# A nanobody against a DUF1273 protein, side chain by side chain

The target was a DUF1273 domain-containing protein from Bacillota, possibly a single domain of it. The site was mostly helical, with a hydrophobic patch, several charged side chains and exposed backbone in the adjoining loops.

Target sequence: MDQMEQEALKMREKTVCFTGHRIIEPEKRASLFAQLIDEIKSLLEAGYRYFGAGGALGFDTLAAQAVLKLREEYPQIRLILVLPCKEQTRGWPAADVDIYNEILHQADKVVYTAEHYYRGCMFKRNRHLVDNSSVCICYLTSDHGGTAYTVRYAQSQQLKIVNLADTI

Starting nanobody (VHH): EVQLLESGGGEVQPGGSLRLSCAASGFTVRSYAMSWYRQAPGKQREWVSVIRREGNTDYAESVKGRFTISRDNAKNTLYLQMSSLRAEDTAVYYCAKYRIVGIDFETYWGQGTLVTVKP

Backbone model:
Amino acid sequence: MDQMEQEALKMREKTVCFTGHRIIEPEKRASLFAQLIDEIKSLLEAGYRYFGAGGALGFDTLAAQAVLKLREEYPQIRLILVLPCKEQTRGWPAADVDIYNEILHQADKVVYTAEHYYRGCMFKRNRHLVDNSSVCICYLTSDHGGTAYTVRYAQSQQLKIVNLADTI
Amino acid sequence: EVQLLESGGGEVQPGGSLRLSCAASGFTVRSYAMSWYRQAPGKQREWVSVIRREGNTDYAESVKGRFTISRDNAKNTLYLQMSSLRAEDTAVYYCAKYRIVGIDFETYWGQGTLVTVKP
Repeated sequence: MDQMEQEALKMREKTVCFTGHRIIEPEKRASLFAQLIDEIKSLLEAGYRYFGAGGALGFDTLAAQAVLKLREEYPQIRLILVLPCKEQTRGWPAADVDIYNEILHQADKVVYTAEHYYRGCMFKRNRHLVDNSSVCICYLTSDHGGTAYTVRYAQSQQLKIVNLADTI
Repeated sequence: EVQLLESGGGEVQPGGSLRLSCAASGFTVRSYAMSWYRQAPGKQREWVSVIRREGNTDYAESVKGRFTISRDNAKNTLYLQMSSLRAEDTAVYYCAKYRIVGIDFETYWGQGTLVTVKP
């Protein structure tokens, strides 16, 4: 294993990704945010530094907000935004686009896994997040859909899975 | 208390150059992603550029290749070097700092500095 591969593996061992549903019931939002804060703090104490989020509505957005809030207190945190394409917010309400853009500007690094939308670009983005991480924090309440697929992929890649739906 | 003071605006001919400054106090510029925005008469405020904590930058397509964002951490100051200016660059330019309030973002704005590109 050459030196560049060793450095990539070391970074992966300190990297957390997020995956979850695009809709979060309003009454659950505050408790889910508090659990994100607690779990991210626990991982920081364990030496994690890099946090990857996908830019989607719902859990992705909430997770990025939690990371940025903690970054004010823990400046060693790096938010890595991994986006499927440049048109991800096409058709979104203006308020959601504003939040997305704030996260995009605040992120420490932005990666586009495709230049433009195509069928499957969300899947490619999700694999990129998992492939570069050793822990997956998720909000998964169903055994089907894109989040379930991403979590099963993470399990197949031997990531540690923390499902916040289990602790709410 | 967070304060952002923009300066360096003025009148310029097409093709000309200006350097905008944003003197910051109440926080350390290096610790945040910092942005420039602009607002032309009768239009919505639009994002122009960002410099992130580690120094990486990004630009709106309309200014890419013509504008350069930078900072001087010792002076706690953000800059926007503008060149090849066009009439459509006429606007009030603002620097911006984000903050986290609960779960949500809010934005601190400066008072702005006017750039006029004469025909």

All structures and binding effects here, however plausible, were computed rather than measured. Residues are numbered sequentially along each chain, not by an antibody scheme. Each mutant was built on the template, the best binder so far, and compared with it.

## CDR3 and the helical face

The first mutant combined p.Ile100Val and p.Ile103Met in the binder's CDR3 loop. Ile100 had rested on target Leu68 and Lys69, and binder Ile103 on target Arg29, Phe33 and Gln65. Predicted affinity rose, and this became the template.

Val100 kept the same partners, while Met103 reached target Ala30, Phe33 and Leu62 and retained a backbone hydrogen bond to Gln65. Binder Tyr98 lost contact with target His105. Flexible methionine may have fitted the hydrophobic patch better, though neither mutation was tested alone.

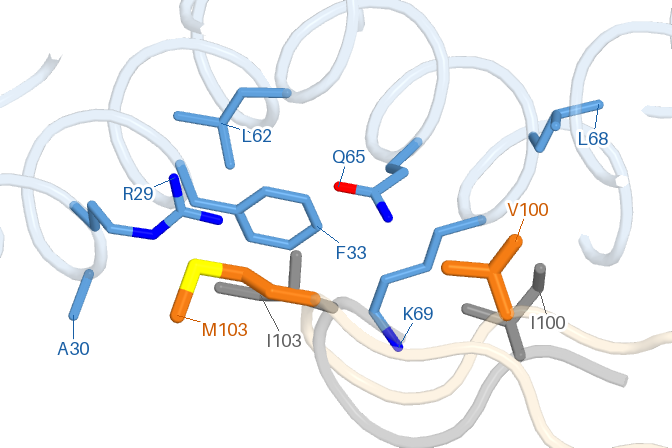
Mutations p.Ile100Val and p.Ile103Met, with old side chains gray, new ones orange and target residues, including Phe33 and Leu68, blue. In every panel, a dashed line is a polar contact in that particular model; the text counts only contacts that most of the models share.

Next came p.Glu54Arg in CDR2 and p.Tyr98Thr in CDR3. Glu54 had formed a salt bridge with target Arg78, and Tyr98 had touched target Gln106. The calculation favored the pair, and both were carried forward.

Thr98 hydrogen-bonded to target Glu102, while Arg54 lay against Arg78 despite their like charges. The new hydrogen bond may have outweighed the lost salt bridge.

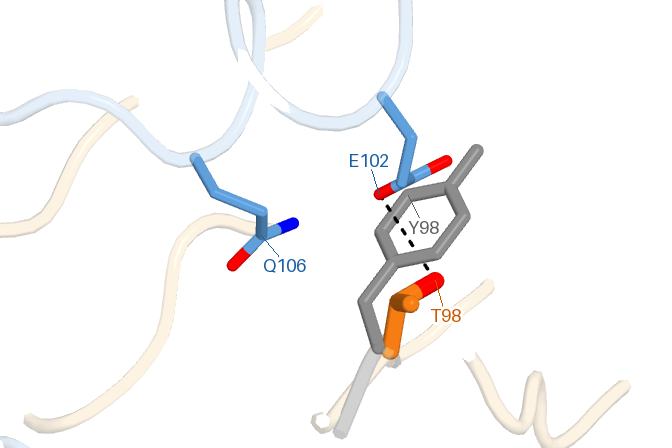
The p.Tyr98Thr mutation beside target Glu102 and Gln106.

## CDR1, CDR2 and the polar surface

With p.Tyr32Phe and p.Arg53Val, two polar side chains were replaced. Tyr32 in CDR1 had hydrogen-bonded to target Glu72. Arg53 had lain against target Arg71, bonded to the backbone of Pro75 and Ile77, and formed a salt bridge with Asp108. Predicted affinity fell sharply.

Phe32 still touched Glu72 but lacked the bonding hydroxyl, and Val53 only grazed Asp108. A new salt bridge from binder Arg99 to Glu72 apparently could not compensate.

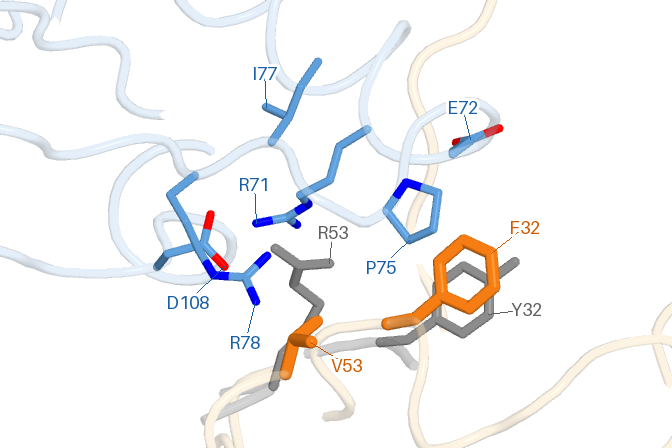
Mutations p.Tyr32Phe and p.Arg53Val near target Glu72, Pro75, Ile77 and Asp108.

The pair p.Tyr32Asn and p.Thr98Arg altered the hydrogen-bond partners of target Glu72 and Glu102. It was computed to be unfavorable. Arg98 made a salt bridge with Glu102, and the backbone of binder Val100 bonded to Glu72, but Asn32 found no lasting contact. Losing the ring, or fitting a long side chain at 98, may have cost more than those gains.

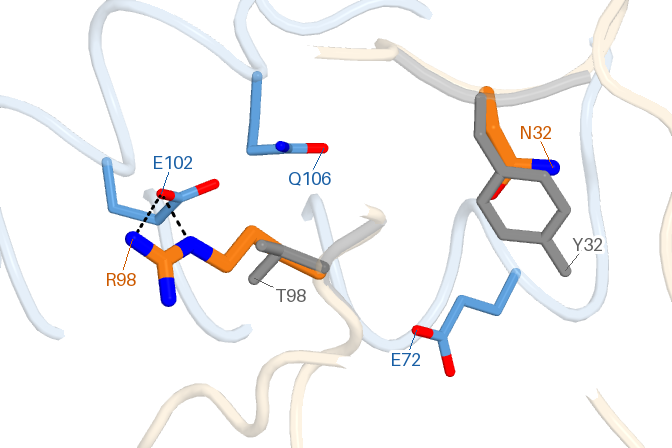
Mutations p.Tyr32Asn and p.Thr98Arg with target Glu72, Glu102 and Gln106.

In CDR2, p.Arg52Phe accompanied p.Arg54Tyr. Arg52 had hydrogen-bonded to the backbone of target Leu104, His105 and Ala107, while Arg54 had touched target Arg78. The calculation strongly disfavored this mutant and gave no reliable placement for it. One plausible cause was that a phenylalanine side chain cannot donate hydrogen bonds to backbone carbonyls.

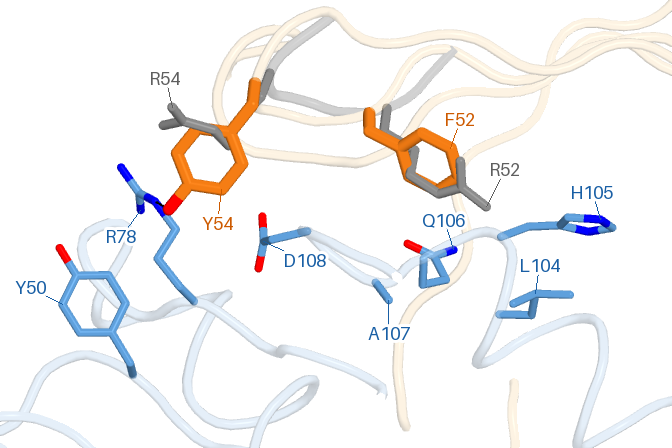
Mutations p.Arg52Phe and p.Arg54Tyr with target Arg78, Leu104, His105 and Ala107.

## The hydrophobic patch and its neighbors

Another mutant carried p.Thr98Ser and p.Met103Phe. Thr98 had bonded to target Glu102, and Met103 had contacted target Arg29, Ala30 and Phe33. Predicted affinity hardly changed, so the template stayed.

Ser98 preserved the hydrogen bond. Phe103 kept methionine's partners and added target Leu62 and a backbone bond to Gln65, which binder Phe105 no longer touched. A small hydroxyl at 98 and a large hydrophobic group at 103 seemed sufficient.

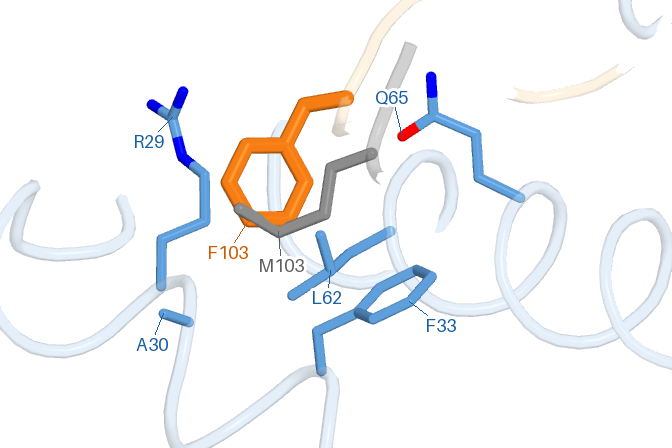
The p.Met103Phe mutation among target Arg29, Ala30, Phe33 and Leu62.

The same methionine was changed by p.Met103Pro, together with p.Phe105Leu. Phe105 had nestled among target Gln65, Leu68, Glu102 and Ile103. These mutations were predicted to destabilize the complex greatly. Pro103 touched target Arg29 and Phe33, with a backbone bond to Arg29, while Leu105 reached only Glu102. Proline's rigid backbone may have distorted the loop.

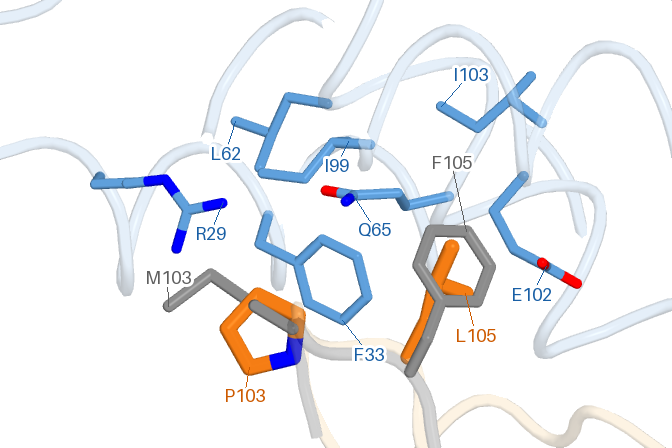
Mutations p.Met103Pro and p.Phe105Leu near target Arg29, Phe33 and Glu102.

Mutations p.Arg53Glu and p.Phe105Arg replaced the salt-bridge partner of target Asp108 and the ring beside target Leu68. Predicted affinity decreased steeply, and the binding geometry was uncertain. Glutamate might have repelled Asp108, and its side chain could not have supplied arginine's hydrogen bonds to the target backbone.

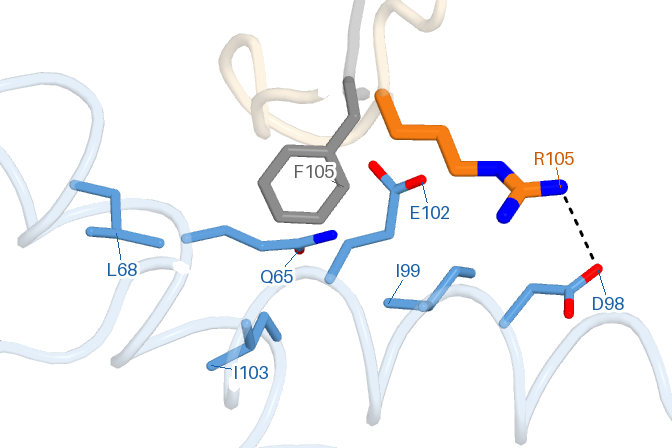
The p.Phe105Arg mutation with target Gln65, Leu68, Glu102 and Ile103.

Then p.Met103Pro was paired with p.Phe105Ile, again changing the residues over target Phe33 and Leu68. The result was computed to be highly unfavorable. Pro103 merely brushed target Gln65 and Ile99, and Ile105 met Ile99 and Glu102. Binder Tyr32, Thr98 and Val100 also lost interactions, suggesting a disturbance that spread beyond the mutated positions.

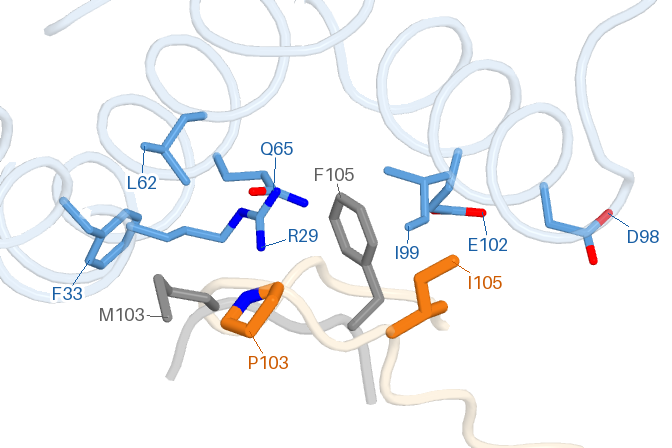
Mutations p.Met103Pro and p.Phe105Ile with target Phe33, Gln65, Ile99 and Glu102.

## The CDR2 arginines and binder Phe105

The combination of p.Arg52Met and p.Arg53Gln exchanged both arginines that had bonded to the target backbone. Predicted affinity fell a long way. The nanobody shifted, with Met52 against target Gln106 and Ala107 and Gln53 hydrogen-bonded to target Arg71. Binder Val50 left target His105, and Thr98 lost its bond to target Glu102. The arginines had probably helped hold the binder in register.

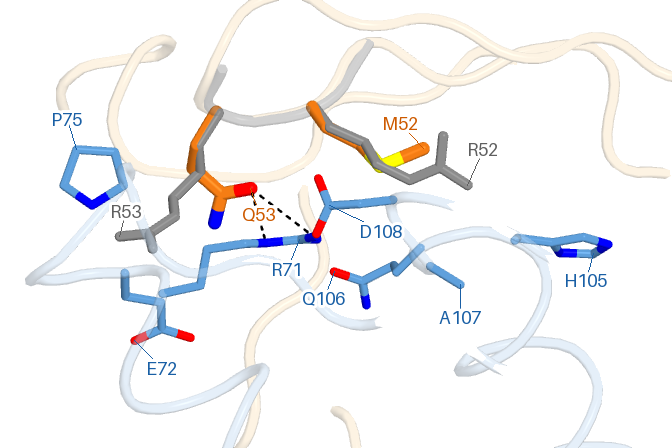
Mutations p.Arg52Met and p.Arg53Gln near target Arg71, Gln106 and Ala107, with the old binder overlaid on the new pose.

Two mutations, p.Arg54Tyr and p.Phe105Arg, altered the contacts with target Arg78 and the patch around Leu68. The calculation was essentially indifferent, and the template was retained. Tyr54 lay against target Arg78 and Asp108, Arg105 touched only Glu102, and some contacts elsewhere dropped away. This tolerance pointed to p.Arg52Phe and p.Arg53Glu as the likelier causes of the earlier losses involving these mutations.

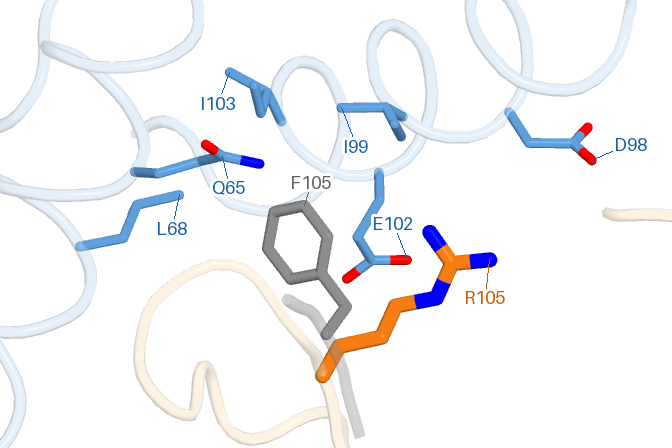
The p.Phe105Arg mutation beside target Leu68 and Glu102.

At the same positions, facing target Arg78 and Leu68, came p.Arg54Asp and p.Phe105Leu. Predicted affinity stayed about level, and neither was kept. Asp54 skimmed target Asp108, Leu105 contacted target Ile99, Glu102 and Ile103, and binder Arg99 gained a salt bridge to target Glu72. Since leucine was tolerated here, proline looked the likelier problem in their earlier pairing.

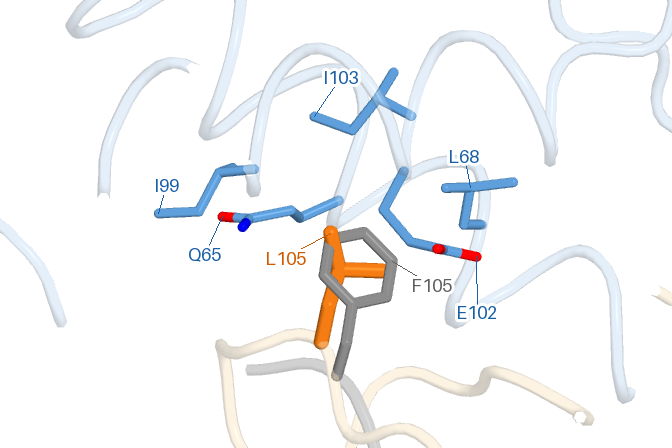
The p.Phe105Leu mutation among target Ile99, Glu102 and Ile103.

## Around target Glu72 and the loops

With p.Tyr32Lys and p.Arg53Leu, the binder's partners for target Glu72 and Asp108 were changed. A large decrease in predicted affinity followed. Lys32 scarcely reached Glu72 despite its opposite charge, and Leu53 kept only the contact with target Arg71. Nonpolar bulk seemed a poor substitute for arginine's polar network.

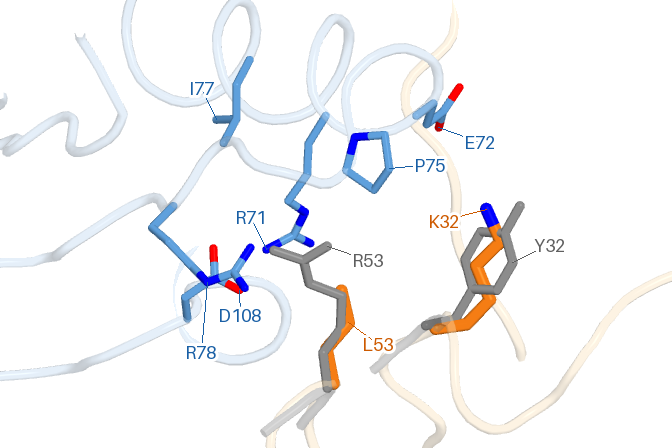
Mutations p.Tyr32Lys and p.Arg53Leu near target Arg71, Glu72 and Asp108.

Those same partners of Glu72 and Asp108 were replaced in p.Tyr32Phe and p.Arg53Thr. This mutant was heavily disfavored by the calculation. Phe32 touched Glu72 without a hydrogen bond, and Thr53 made no stable contact. Although polar, threonine was probably too short to reach the target loops.

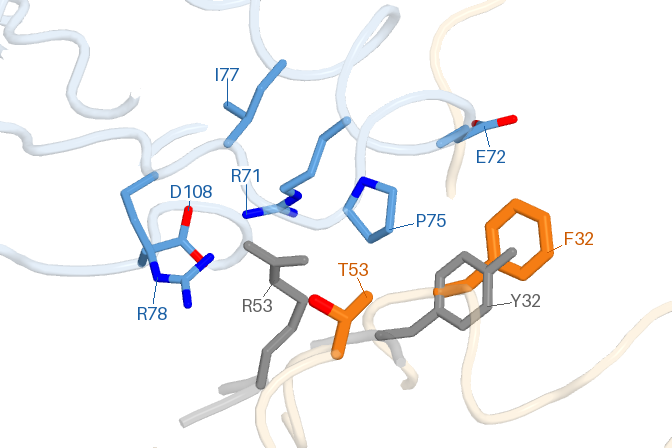
Mutations p.Tyr32Phe and p.Arg53Thr with target Glu72, Pro75, Ile77 and Asp108.

Next, p.Arg52Tyr and p.Arg53Asn replaced the side chains bonded to the backbone around target Leu104 and Pro75. They were predicted to destabilize the complex severely, and no dependable pose emerged. Both new residues can donate hydrogen bonds, so arginine's reach and charge may have been what was missing.

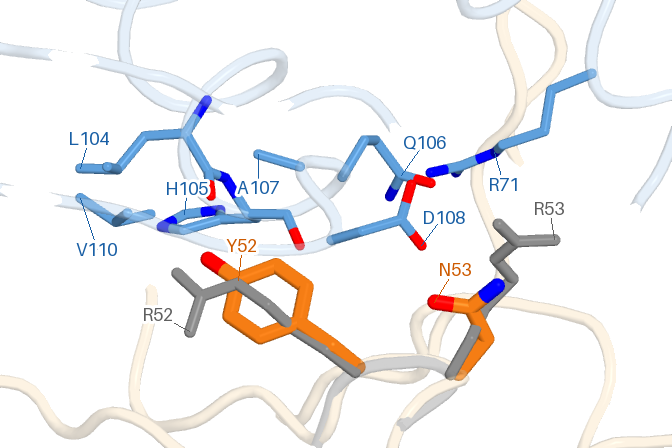
Mutations p.Arg52Tyr and p.Arg53Asn, overlaid on the template's pose, near target Arg71, Leu104 and Asp108.

## Around target Gln106, Leu68 and Asp108

One mutant joined p.Ala33Thr with p.Val100Asp. Ala33 had sat against target Gln106, and Val100 against target Leu68 and Lys69. Predicted affinity fell markedly, and the binder could not be placed with confidence. Crowding at 33 or burying a charge against leucine could each have been responsible.

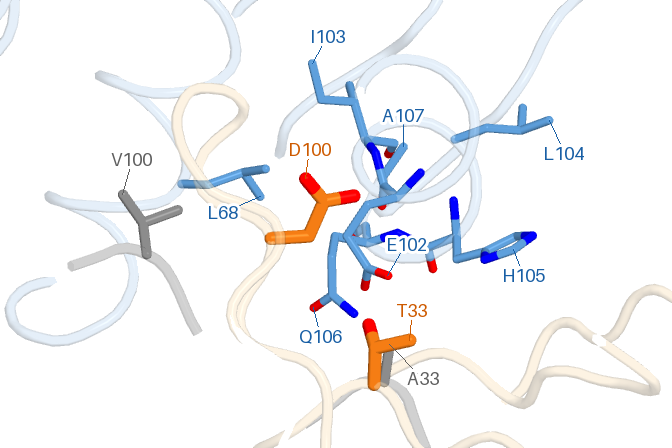
Mutations p.Ala33Thr and p.Val100Asp, overlaid on the template's pose, near target Leu68 and Gln106.

In another, p.Asn56Ser accompanied p.Asp104Glu. Asn56 had hydrogen-bonded to the backbone of target Asp108, whereas binder Asp104 had no persistent target contact. Predicted affinity increased, and both mutations were kept. Neither new residue engaged the target steadily, so the contacts did not explain the gain.

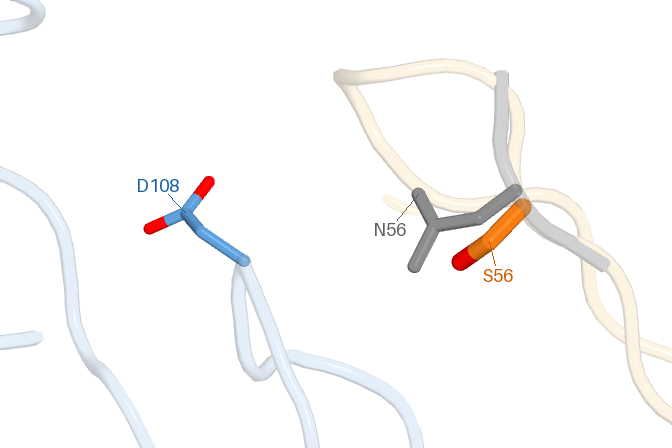
The p.Asn56Ser mutation near target Asp108.

## The whole interface

That last mutant was the best overall, with predicted affinity far above the start. It carried p.Glu54Arg, p.Asn56Ser, p.Tyr98Thr, p.Ile100Val, p.Ile103Met and p.Asp104Glu.

Final nanobody: EVQLLESGGGEVQPGGSLRLSCAASGFTVRSYAMSWYRQAPGKQREWVSVIRRRGSTDYAESVKGRFTISRDNAKNTLYLQMSSLRAEDTAVYYCAKTRVVGMEFETYWGQGTLVTVKP

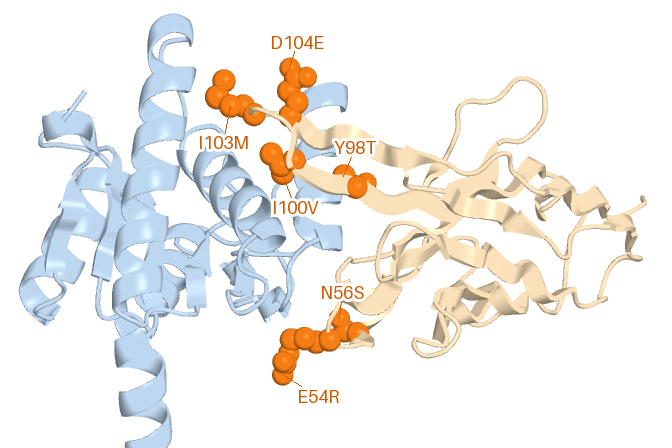
The final complex, with the target pale blue, the binder pale orange and side chains that differ from the start as orange spheres.

Because mutations came in pairs, the preferences of single positions remain inferences. Above all, the predictions favored arginines at binder positions 52 and 53, whose long side chains reached the target backbone and, from 53, Asp108. They also favored keeping Tyr32 against target Glu72 and a small hydroxyl residue at 98 for target Glu102. Nonpolar contacts came from a small Ala33, a compact Val100 on target Leu68, and methionine or phenylalanine at 103 over target Phe33. Binder Trp47 and Val50 met target His105, and Tyr37 bonded to target Glu102, though these three were never varied.

Binder positions 54 and 105 tolerated quite different side chains, and Ser56 with Glu104 was favored as a pair. The predictions argued against replacing Arg52, Arg53 or Tyr32, putting proline at 103, or combining a larger residue at 33 with aspartate at 100.